User: The target is a Malassezia protein annotated as ribosomal protein/NADH dehydrogenase domain-containing, possibly just one domain of it.

Target sequence: MPSARELATVLEFLQTGAASRRLPGVKSLQFRVPKKFSDRRDWTLMRRELPRLVYANPALQVDVEHPNDEPPSMQVQFSNMPARTIVFGEKNASDIVRELMTMAQFTEKPASS

Starting antibody Fv, numbered sequentially along each chain: VH: DVQLQESGPGLVKPSQSLSLTCSVTGYSITGVFVLNWIRQFPGNKLEWMGYIDYLGDEAYNPSLKNRVSITRDTSKNQFFLKLNSVTAEDTARYYCTRKGPRDDYWGQGTLVTVSA VL: DIVMTQSQKFMSTSVGDRVSITCKASQNIGNYLAWYQQKPGQSPKLLIYSASNRFTGVPDRFTGSGSGTDFTLTINNMKSEDLADYFCQQYKTDPTTFGAGTKLELK

Structure prediction before any mutation:
Amino acid sequence: MPSARELATVLEFLQTGAASRRLPGVKSLQFRVPKKFSDRRDWTLMRRELPRLVYANPALQVDVEHPNDEPPSMQVQFSNMPARTIVFGEKNASDIVRELMTMAQFTEKPASS
Amino acid sequence: DVQLQESGPGLVKPSQSLSLTCSVTGYSITGVFVLNWIRQFPGNKLEWMGYIDYLGDEAYNPSLKNRVSITRDTSKNQFFLKLNSVTAEDTARYYCTRKGPRDDYWGQGTLVTVSA
Amino acid sequence: DIVMTQSQKFMSTSVGDRVSITCKASQNIGNYLAWYQQKPGQSPKLLIYSASNRFTGVPDRFTGSGSGTDFTLTINNMKSEDLADYFCQQYKTDPTTFGAGTKLELK
Repeated sequence: MPSARELATVLEFLQTGAASRRLPGVKSLQFRVPKKFSDRRDWTLMRRELPRLVYANPALQVDVEHPNDEPPSMQVQFSNMPARTIVFGEKNASDIVRELMTMAQFTEKPASS
Repeated sequence: DVQLQESGPGLVKPSQSLSLTCSVTGYSITGVFVLNWIRQFPGNKLEWMGYIDYLGDEAYNPSLKNRVSITRDTSKNQFFLKLNSVTAEDTARYYCTRKGPRDDYWGQGTLVTVSA
Repeated sequence: DIVMTQSQKFMSTSVGDRVSITCKASQNIGNYLAWYQQKPGQSPKLLIYSASNRFTGVPDRFTGSGSGTDFTLTINNMKSEDLADYFCQQYKTDPTTFGAGTKLELK
């Protein structure tokens, strides 16, 4: 597995779409995912989408755990509302990110438009 | 602020193993980062040795794969280098590094001399 | 392994000069090229990634150019704090590899 591509991939991906990845009101994300990804969804989420989210949100804290034998999920901690959990189930990576961003927008009063 | 500091023995005998620790302060090593070991030989040549990343995955320079391992202890916020069967050609300054979305951090490096 | 060649080991320069440091890759690496600065007694610091993008906090007098196999780091209006070793790194193909470095010295 290429380590050189990992650096280039992280830096290059961070330049694309970063502004659209704002997560207002989100303090931290805790991922509970398998140690080895057998599902392309988990790989895409953890290797492609997560670095973009972190780039767009410099104060965001992220922790990754690998518990045995539980459904993969992400716990979301907010500044001003109770924590929520997104269980991945059959969702693809973009669905999970969209759900997270929808939750984040509810933490602020959106501008009218 | 993030700070990385290498520690370990400065002198290792040939055929023994070299073990180094990188202690990270300021942020957890479980954040979205790639944690590398890079060494610098006399004469300034840099060589990437391997990484462990935020998902616990590892990769190594193929020239070192059978001699090198990188591990981490997330509870102590540390990651480690082990290099087996060292020779005088392994004499170098060893750096731990952290690469992330907005990060380029290097430790100060620790000199390791392999000599009888 | 991809060999990165910095043909000039030393370059003499003066404050205010424009300095160009070259780096050649043994194979096409597209734009997967980084430049590092290393001052005496310090660890390397990232200056440029993706051949031409300045890393956060890097002064705009540092510019990177090139693609494929031939790359250049240019320092405009050289300052005394720019006296350092400069290394290129390819990160297209494992293992990632570095040039041997170019040392900038005062005339």

Expert: All structures and binding outcomes here are computed predictions, not measurements.

User: What does heavy D57Y+R102L do? D57 forms a salt bridge with target R47, while R102 contacts target Y55 and P58 and hydrogen-bonds to the Y55 backbone.

Expert: Computed binding goes down sharply, with no reliable pose, so the starting antibody remains the working design. Neither new side chain can reproduce those polar interactions, a likely cause.

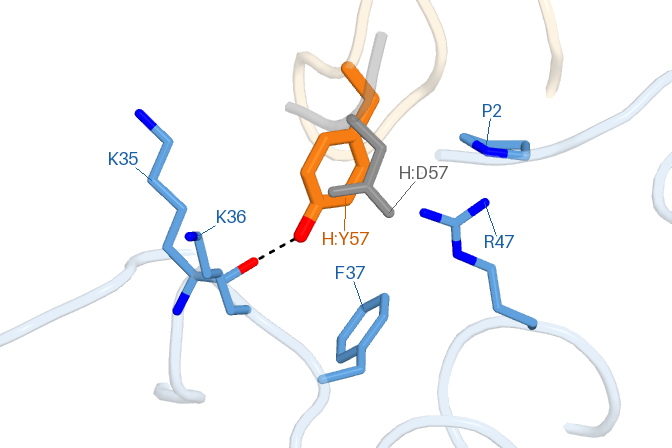
Heavy D57Y near target K35, F37 and R47, with the old side chain gray, the new orange and target residues blue. In every panel, a dashed line is a polar contact in that particular model; the discussion ignores those that don't recur across predictions.

User: And heavy L55Y+P101Y? L55 nestles among target F37, M46, R47 and V64; P101 meets target L14, V54 and Y55.

Expert: Predicted affinity is far lower, and the pose is uncertain. Tyrosine may be too bulky for either hydrophobic patch. We drop both.

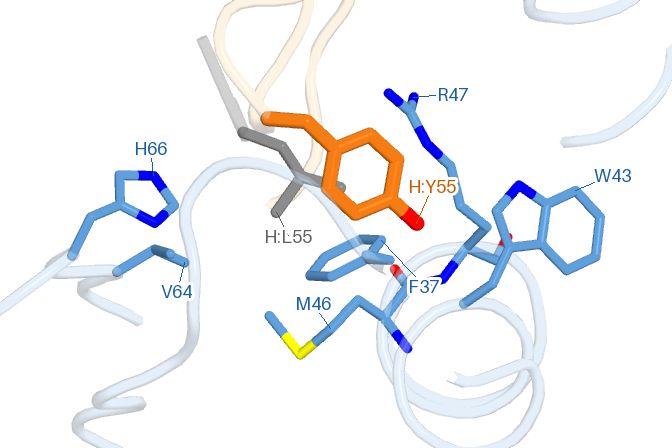
Heavy L55Y, overlaid on the earlier pose, near target F37, M46 and R47.

User: What about heavy D53Y+L55P? D53 pairs with target R47 but lies near the like-charged target E6. L55's backbone also hydrogen-bonds to target H66.

Expert: This is predicted to be strongly deleterious, leaving no credible complex, and is discarded. Losing the salt bridge could hurt, as could proline's rigid backbone, which cannot donate a hydrogen bond.

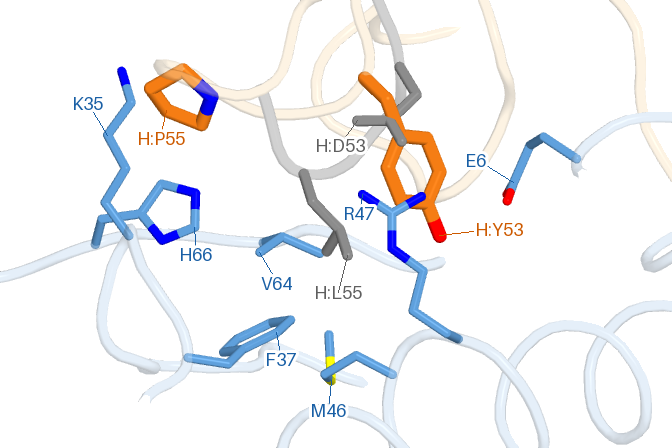
Heavy D53Y+L55P, overlaid on the earlier pose, near target E6, R47 and H66.

User: Next is light Y32R+Y91F+D94L. Y32 touches target A8 and hydrogen-bonds to target E12, Y91 covers target A4 and A8, and D94 hydrogen-bonds around target S3 and A4.

Expert: Computed binding goes up, making this the working design. The pose shifts: light R32 retains target A8, light F91 reaches target L11, and light L94 meets target A4 and L7. Greasier side chains may suit this nonpolar helix face, though no substitution is isolated.

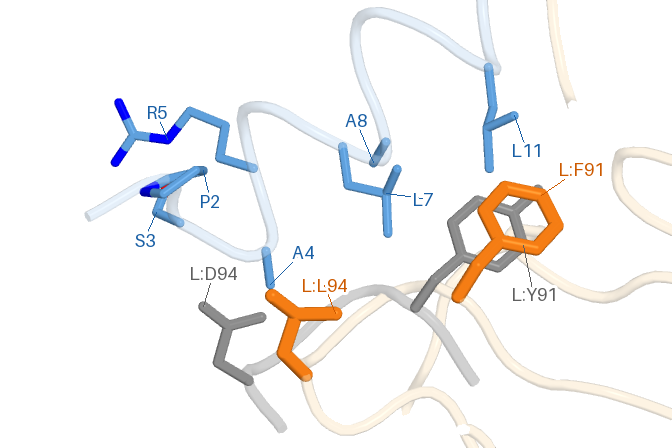
Light Y91F+D94L beside target A4, L7, A8 and L11.

User: How about heavy Y27W+D53A with light K92N? Y27 grazes target P58, D53 pairs with target R47, and K92 brushes target A4.

Expert: They are predicted to weaken binding greatly, so none stays. No dependable pose emerges. I suspect heavy D53A most, since it removes a salt bridge.

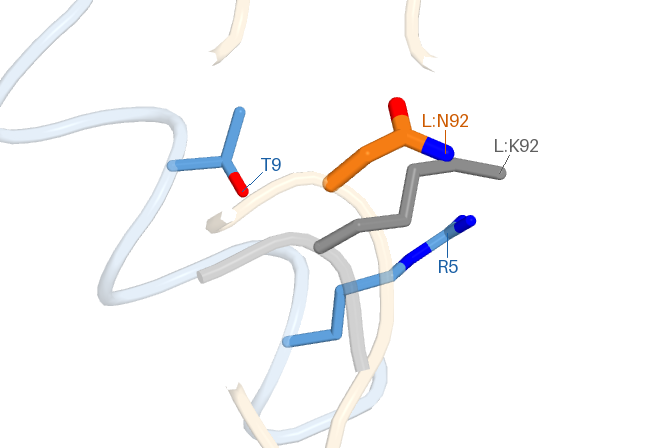
Light K92N near target R5 and T9.

User: And heavy Y51E with light Y49H? Y51 now leans on target L7, and Y49 on target Q15.

Expert: Predicted affinity is much lower, with the placement unresolved. A charge beside leucine is plausibly costly. The working design stands.

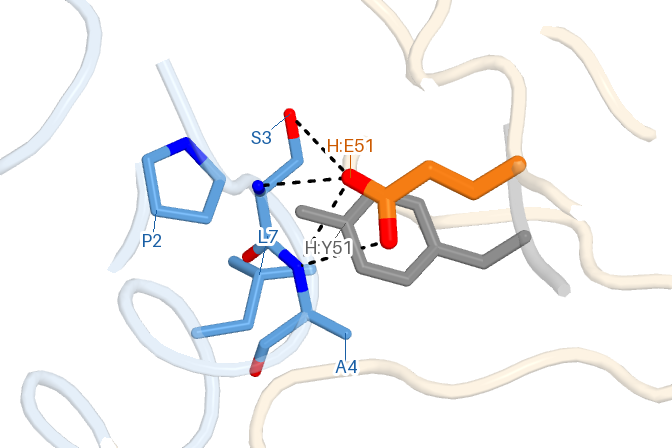
Heavy Y51E near target S3, A4 and L7.

User: What of heavy L55A+D103S with light L94P? L55 occupies the target's F37 patch, D103 has no lasting contact, and L94 touches target A4 and L7.

Expert: Computed binding goes down steeply, and we leave these behind. The pose is unreliable, but trimming both leucines probably sacrifices hydrophobic contact.

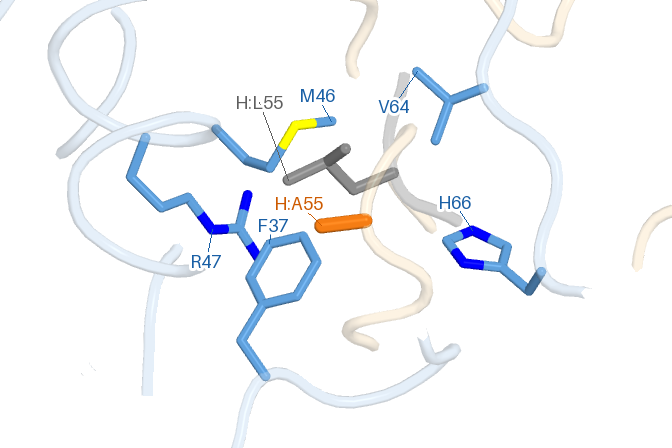
Heavy L55A beside target F37, M46, R47 and V64.

User: Then heavy G31D+R102S? G31 skims target V62, and R102 holds target Y55 and P58.

Expert: The pair is predicted to be highly deleterious and is not kept. No trustworthy complex forms. Serine, like leucine earlier, may lack arginine's reach to the target backbone, while aspartate could crowd target V62.

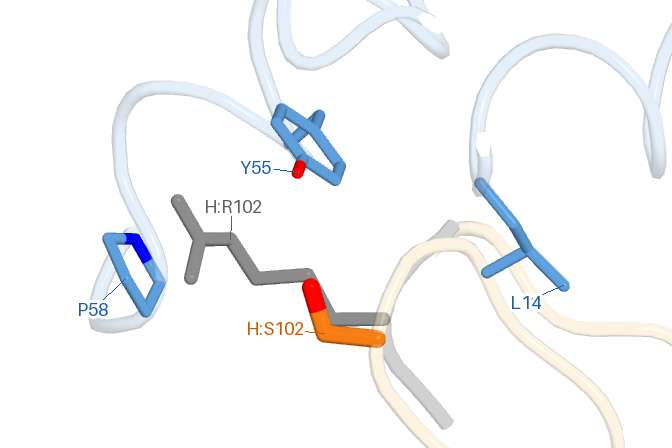
Heavy R102S, overlaid on the earlier pose, near target Y55 and P58.

User: What happens with heavy D53Y+Y54R? D53 bridges to target R47, and Y54 hydrogen-bonds to the backbone of target M46.

Expert: Predicted affinity is far lower, without a settled pose. Removing an acid and adding a base near target R47 probably turns attraction into repulsion. Both are dropped.

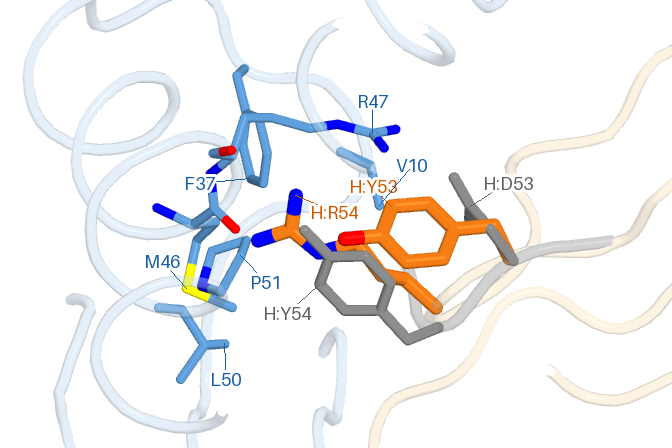
Heavy D53Y+Y54R, overlaid on the earlier pose, near target M46 and R47.

User: And heavy V32P+G100L? V32 sits among target L50, P51, V54 and V62, while G100 just reaches target L14.

Expert: These are predicted to weaken binding severely, so we keep neither. The pose is doubtful; adding proline and replacing glycine might each distort a binding loop.

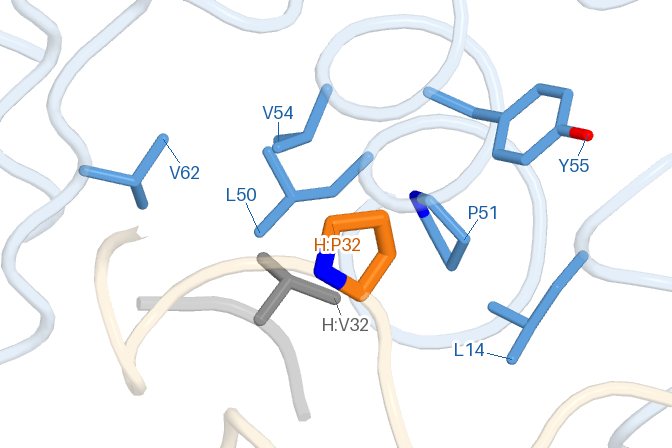
Heavy V32P among target L50, P51, V54 and V62.

User: What about heavy F33V+D104E? Neither original residue contacts the target consistently.

Expert: Predicted affinity is higher, and both join the working design. Heavy V33 only grazes target F13, and heavy E104 stays out of contact. However, heavy V32 and V34 gain target F13 and heavy Y51 gains target L11, suggesting an indirect effect through loop packing.

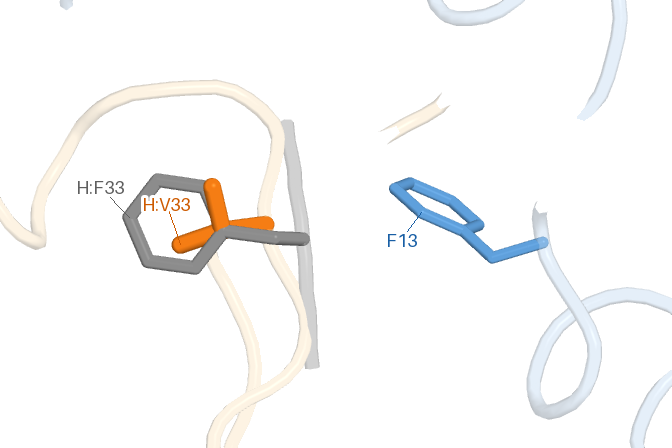
Heavy F33V near target F13.

User: Next, heavy V32T with light F55A+F91Y? V32 fills its hollow by target L50, F55 touches target L14, and F91 meets target L11 and E12.

Expert: Computed binding goes down heavily, with no convincing pose, and all are discarded. Threonine has valine's shape, but burying its hydroxyl may be costly, as may losing the light F55 ring.

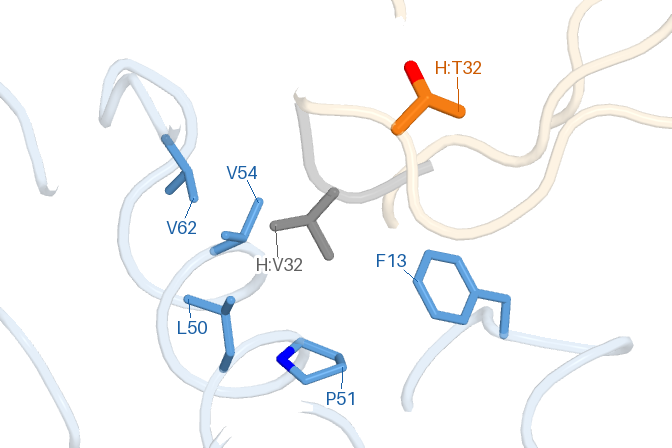
Heavy V32T, overlaid on the earlier pose, among target F13, L50, V54 and V62.

User: Suppose heavy V33F and light R32Y restore those starting residues? V33 brushes target F13, and R32 brushes target T9 and E12.

Expert: Reverting is predicted to be strongly deleterious, so the working design holds. The pose becomes uncertain, and such faint contacts don't explain the loss.

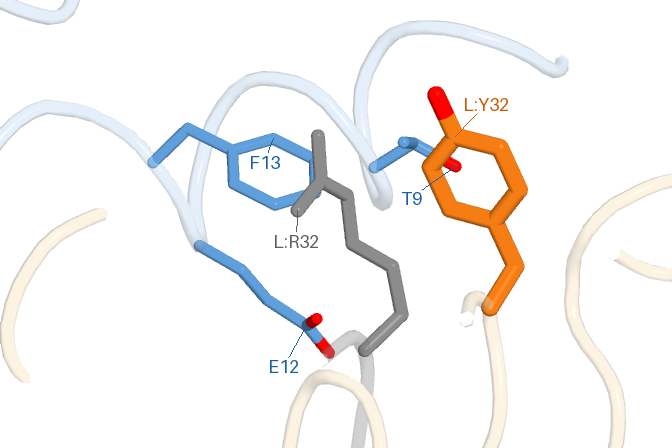
Light R32Y near target T9, E12 and F13.

User: And light F91Y+L94I? F91 rests against target L11 and E12; L94 lightly touches target A8 and L11.

Expert: Predicted affinity is lower, and we keep neither. Light Y91 moves onto target A8, adding a backbone hydrogen bond, and light I94 meets target L7. Heavy V34 and Y54 lose target F13, which may outweigh those gains.

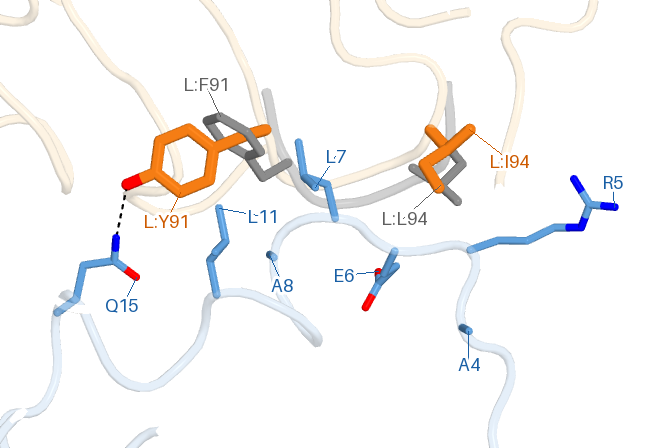
Light F91Y+L94I beside target L7, A8 and L11.

User: What does heavy G56L+K99R do? G56 scarcely reaches target K35, and K99 skims target L11 and F13.

Expert: It is predicted to strengthen binding and enters the working design. Heavy L56 lies against target K35 and H66, and heavy R99 against target L11. Heavy T30 and Y54 gain backbone hydrogen bonds to target V64 and H66, respectively. The larger side chains probably fill spare room.

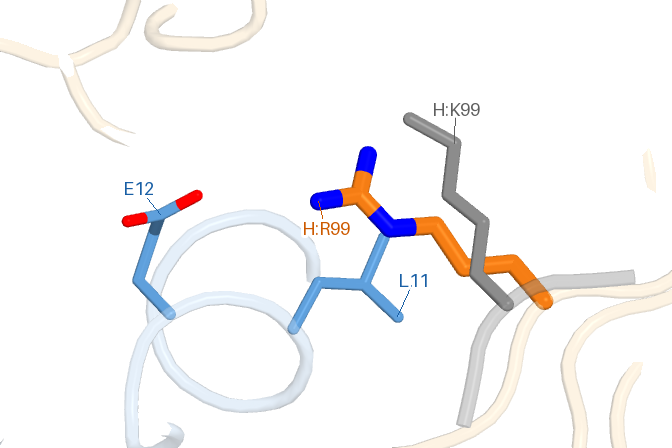
Heavy K99R near target L11 and E12.

User: How about heavy D53E+L55F with light S50R? D53 pairs with target R47, L55 contacts target F37, M46 and R47, and S50 grazes target E12.

Expert: Computed binding goes down markedly, so none is retained. Heavy E53 preserves the salt bridge, and light R50 forms one with target E12. Heavy F55 gains target V33 and H66 but loses target F37. Perhaps fit matters more than added charge pairing, though the contacts leave this unsettled.

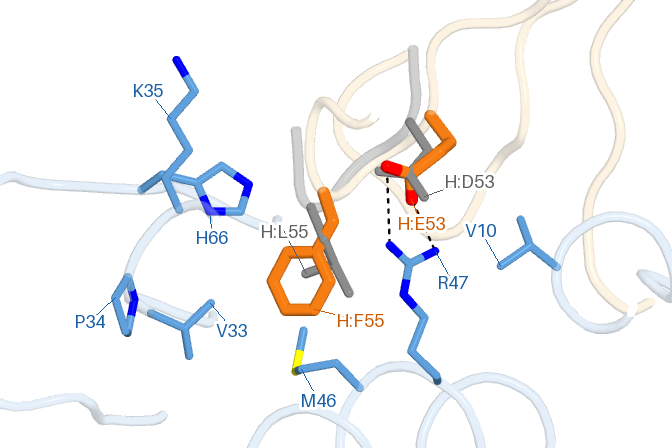
Heavy D53E+L55F near target V33, M46, R47 and H66.

User: And heavy Y51L+P101N? Y51 brushes target L7, while P101 sits against target P51, V54 and Y55.

Expert: Predicted affinity is lower, and the working design stands. Heavy L51 still only brushes target L7. Heavy N101 touches target F13 and hydrogen-bonds to target P51's backbone, which probably fails to repay proline's lost packing.

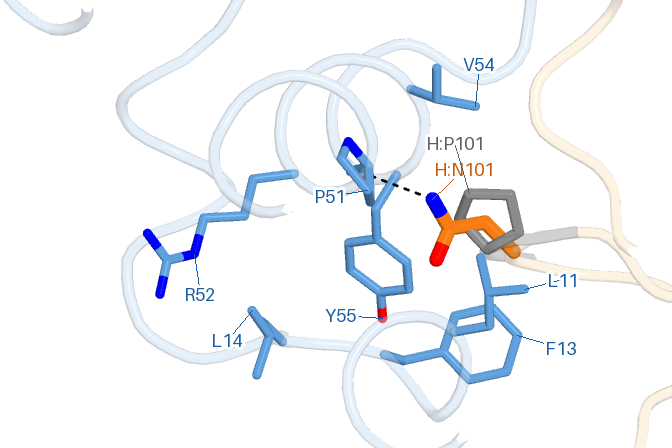
Heavy P101N near target F13, P51, V54 and Y55.

User: What about light Y49V+L94D? Y49 contacts target L14, and L94 contacts target L7.

Expert: The pair is predicted to be beneficial and is carried forward. The pose shifts, placing light V49 against target L11, while light D94 makes no lasting contact. The smaller valine may let the helix settle differently, and leucine at light 94 appears dispensable here.

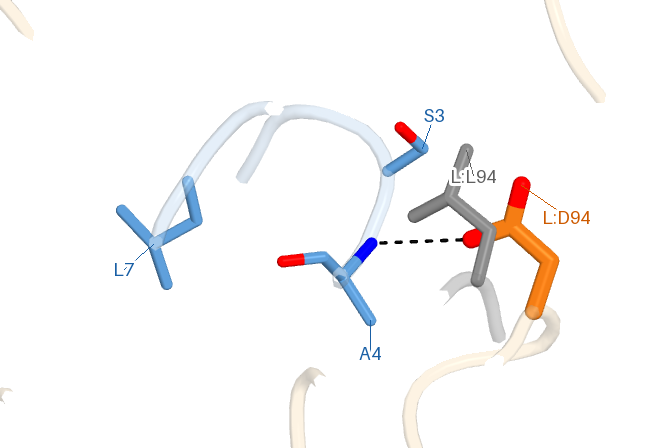
Light L94D near target S3, A4 and L7.

User: Which design is best overall?

Expert: This working design, with heavy F33V+G56L+K99R+D104E and light Y32R+Y49V+Y91F. Its predicted affinity is far higher than the starting antibody's, and its interface is confidently modelled.

Final sequence: VH: DVQLQESGPGLVKPSQSLSLTCSVTGYSITGVVVLNWIRQFPGNKLEWMGYIDYLLDEAYNPSLKNRVSITRDTSKNQFFLKLNSVTAEDTARYYCTRRGPRDEYWGQGTLVTVSA VL: DIVMTQSQKFMSTSVGDRVSITCKASQNIGNRLAWYQQKPGQSPKLLIVSASNRFTGVPDRFTGSGSGTDFTLTINNMKSEDLADYFCQQFKTDPTTFGAGTKLELK

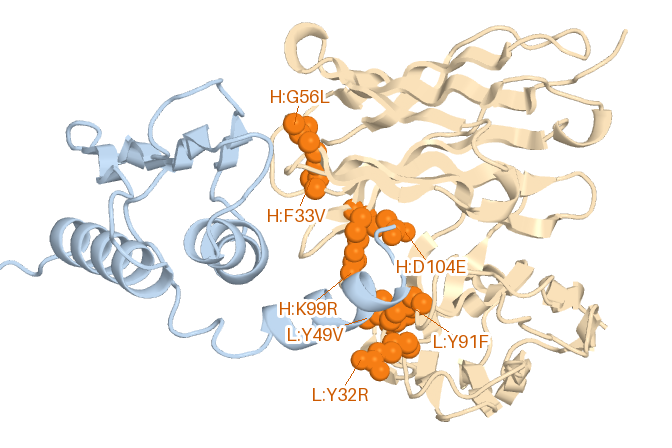
The final complex, with the target pale blue, the binder pale orange and side chains differing from the start as orange spheres.

User: What does this target want from a binder?

Expert: The predictions favor snug hydrophobic side chains: heavy V32 against target L50, P51, V54 and V62, heavy L55 against target F37 and M46, and heavy P101 against target L14, V54 and Y55. They also favor the acids heavy D53 and D57 at target R47, and hydrogen bonds from heavy T30, Y54 and R102 to target D63, M46 and Y55, respectively.

Around that core, they favor heavy L56 beside target K35 and H66, a small heavy V33, and nonpolar light V49 and F91 along the target's A4 to L11 helix.

They disfavor removing those acids, shortening heavy R102, reshaping heavy L55, and putting polar or bulky groups at heavy 32 or 101. Since every step combines substitutions, each single-position preference remains an inference.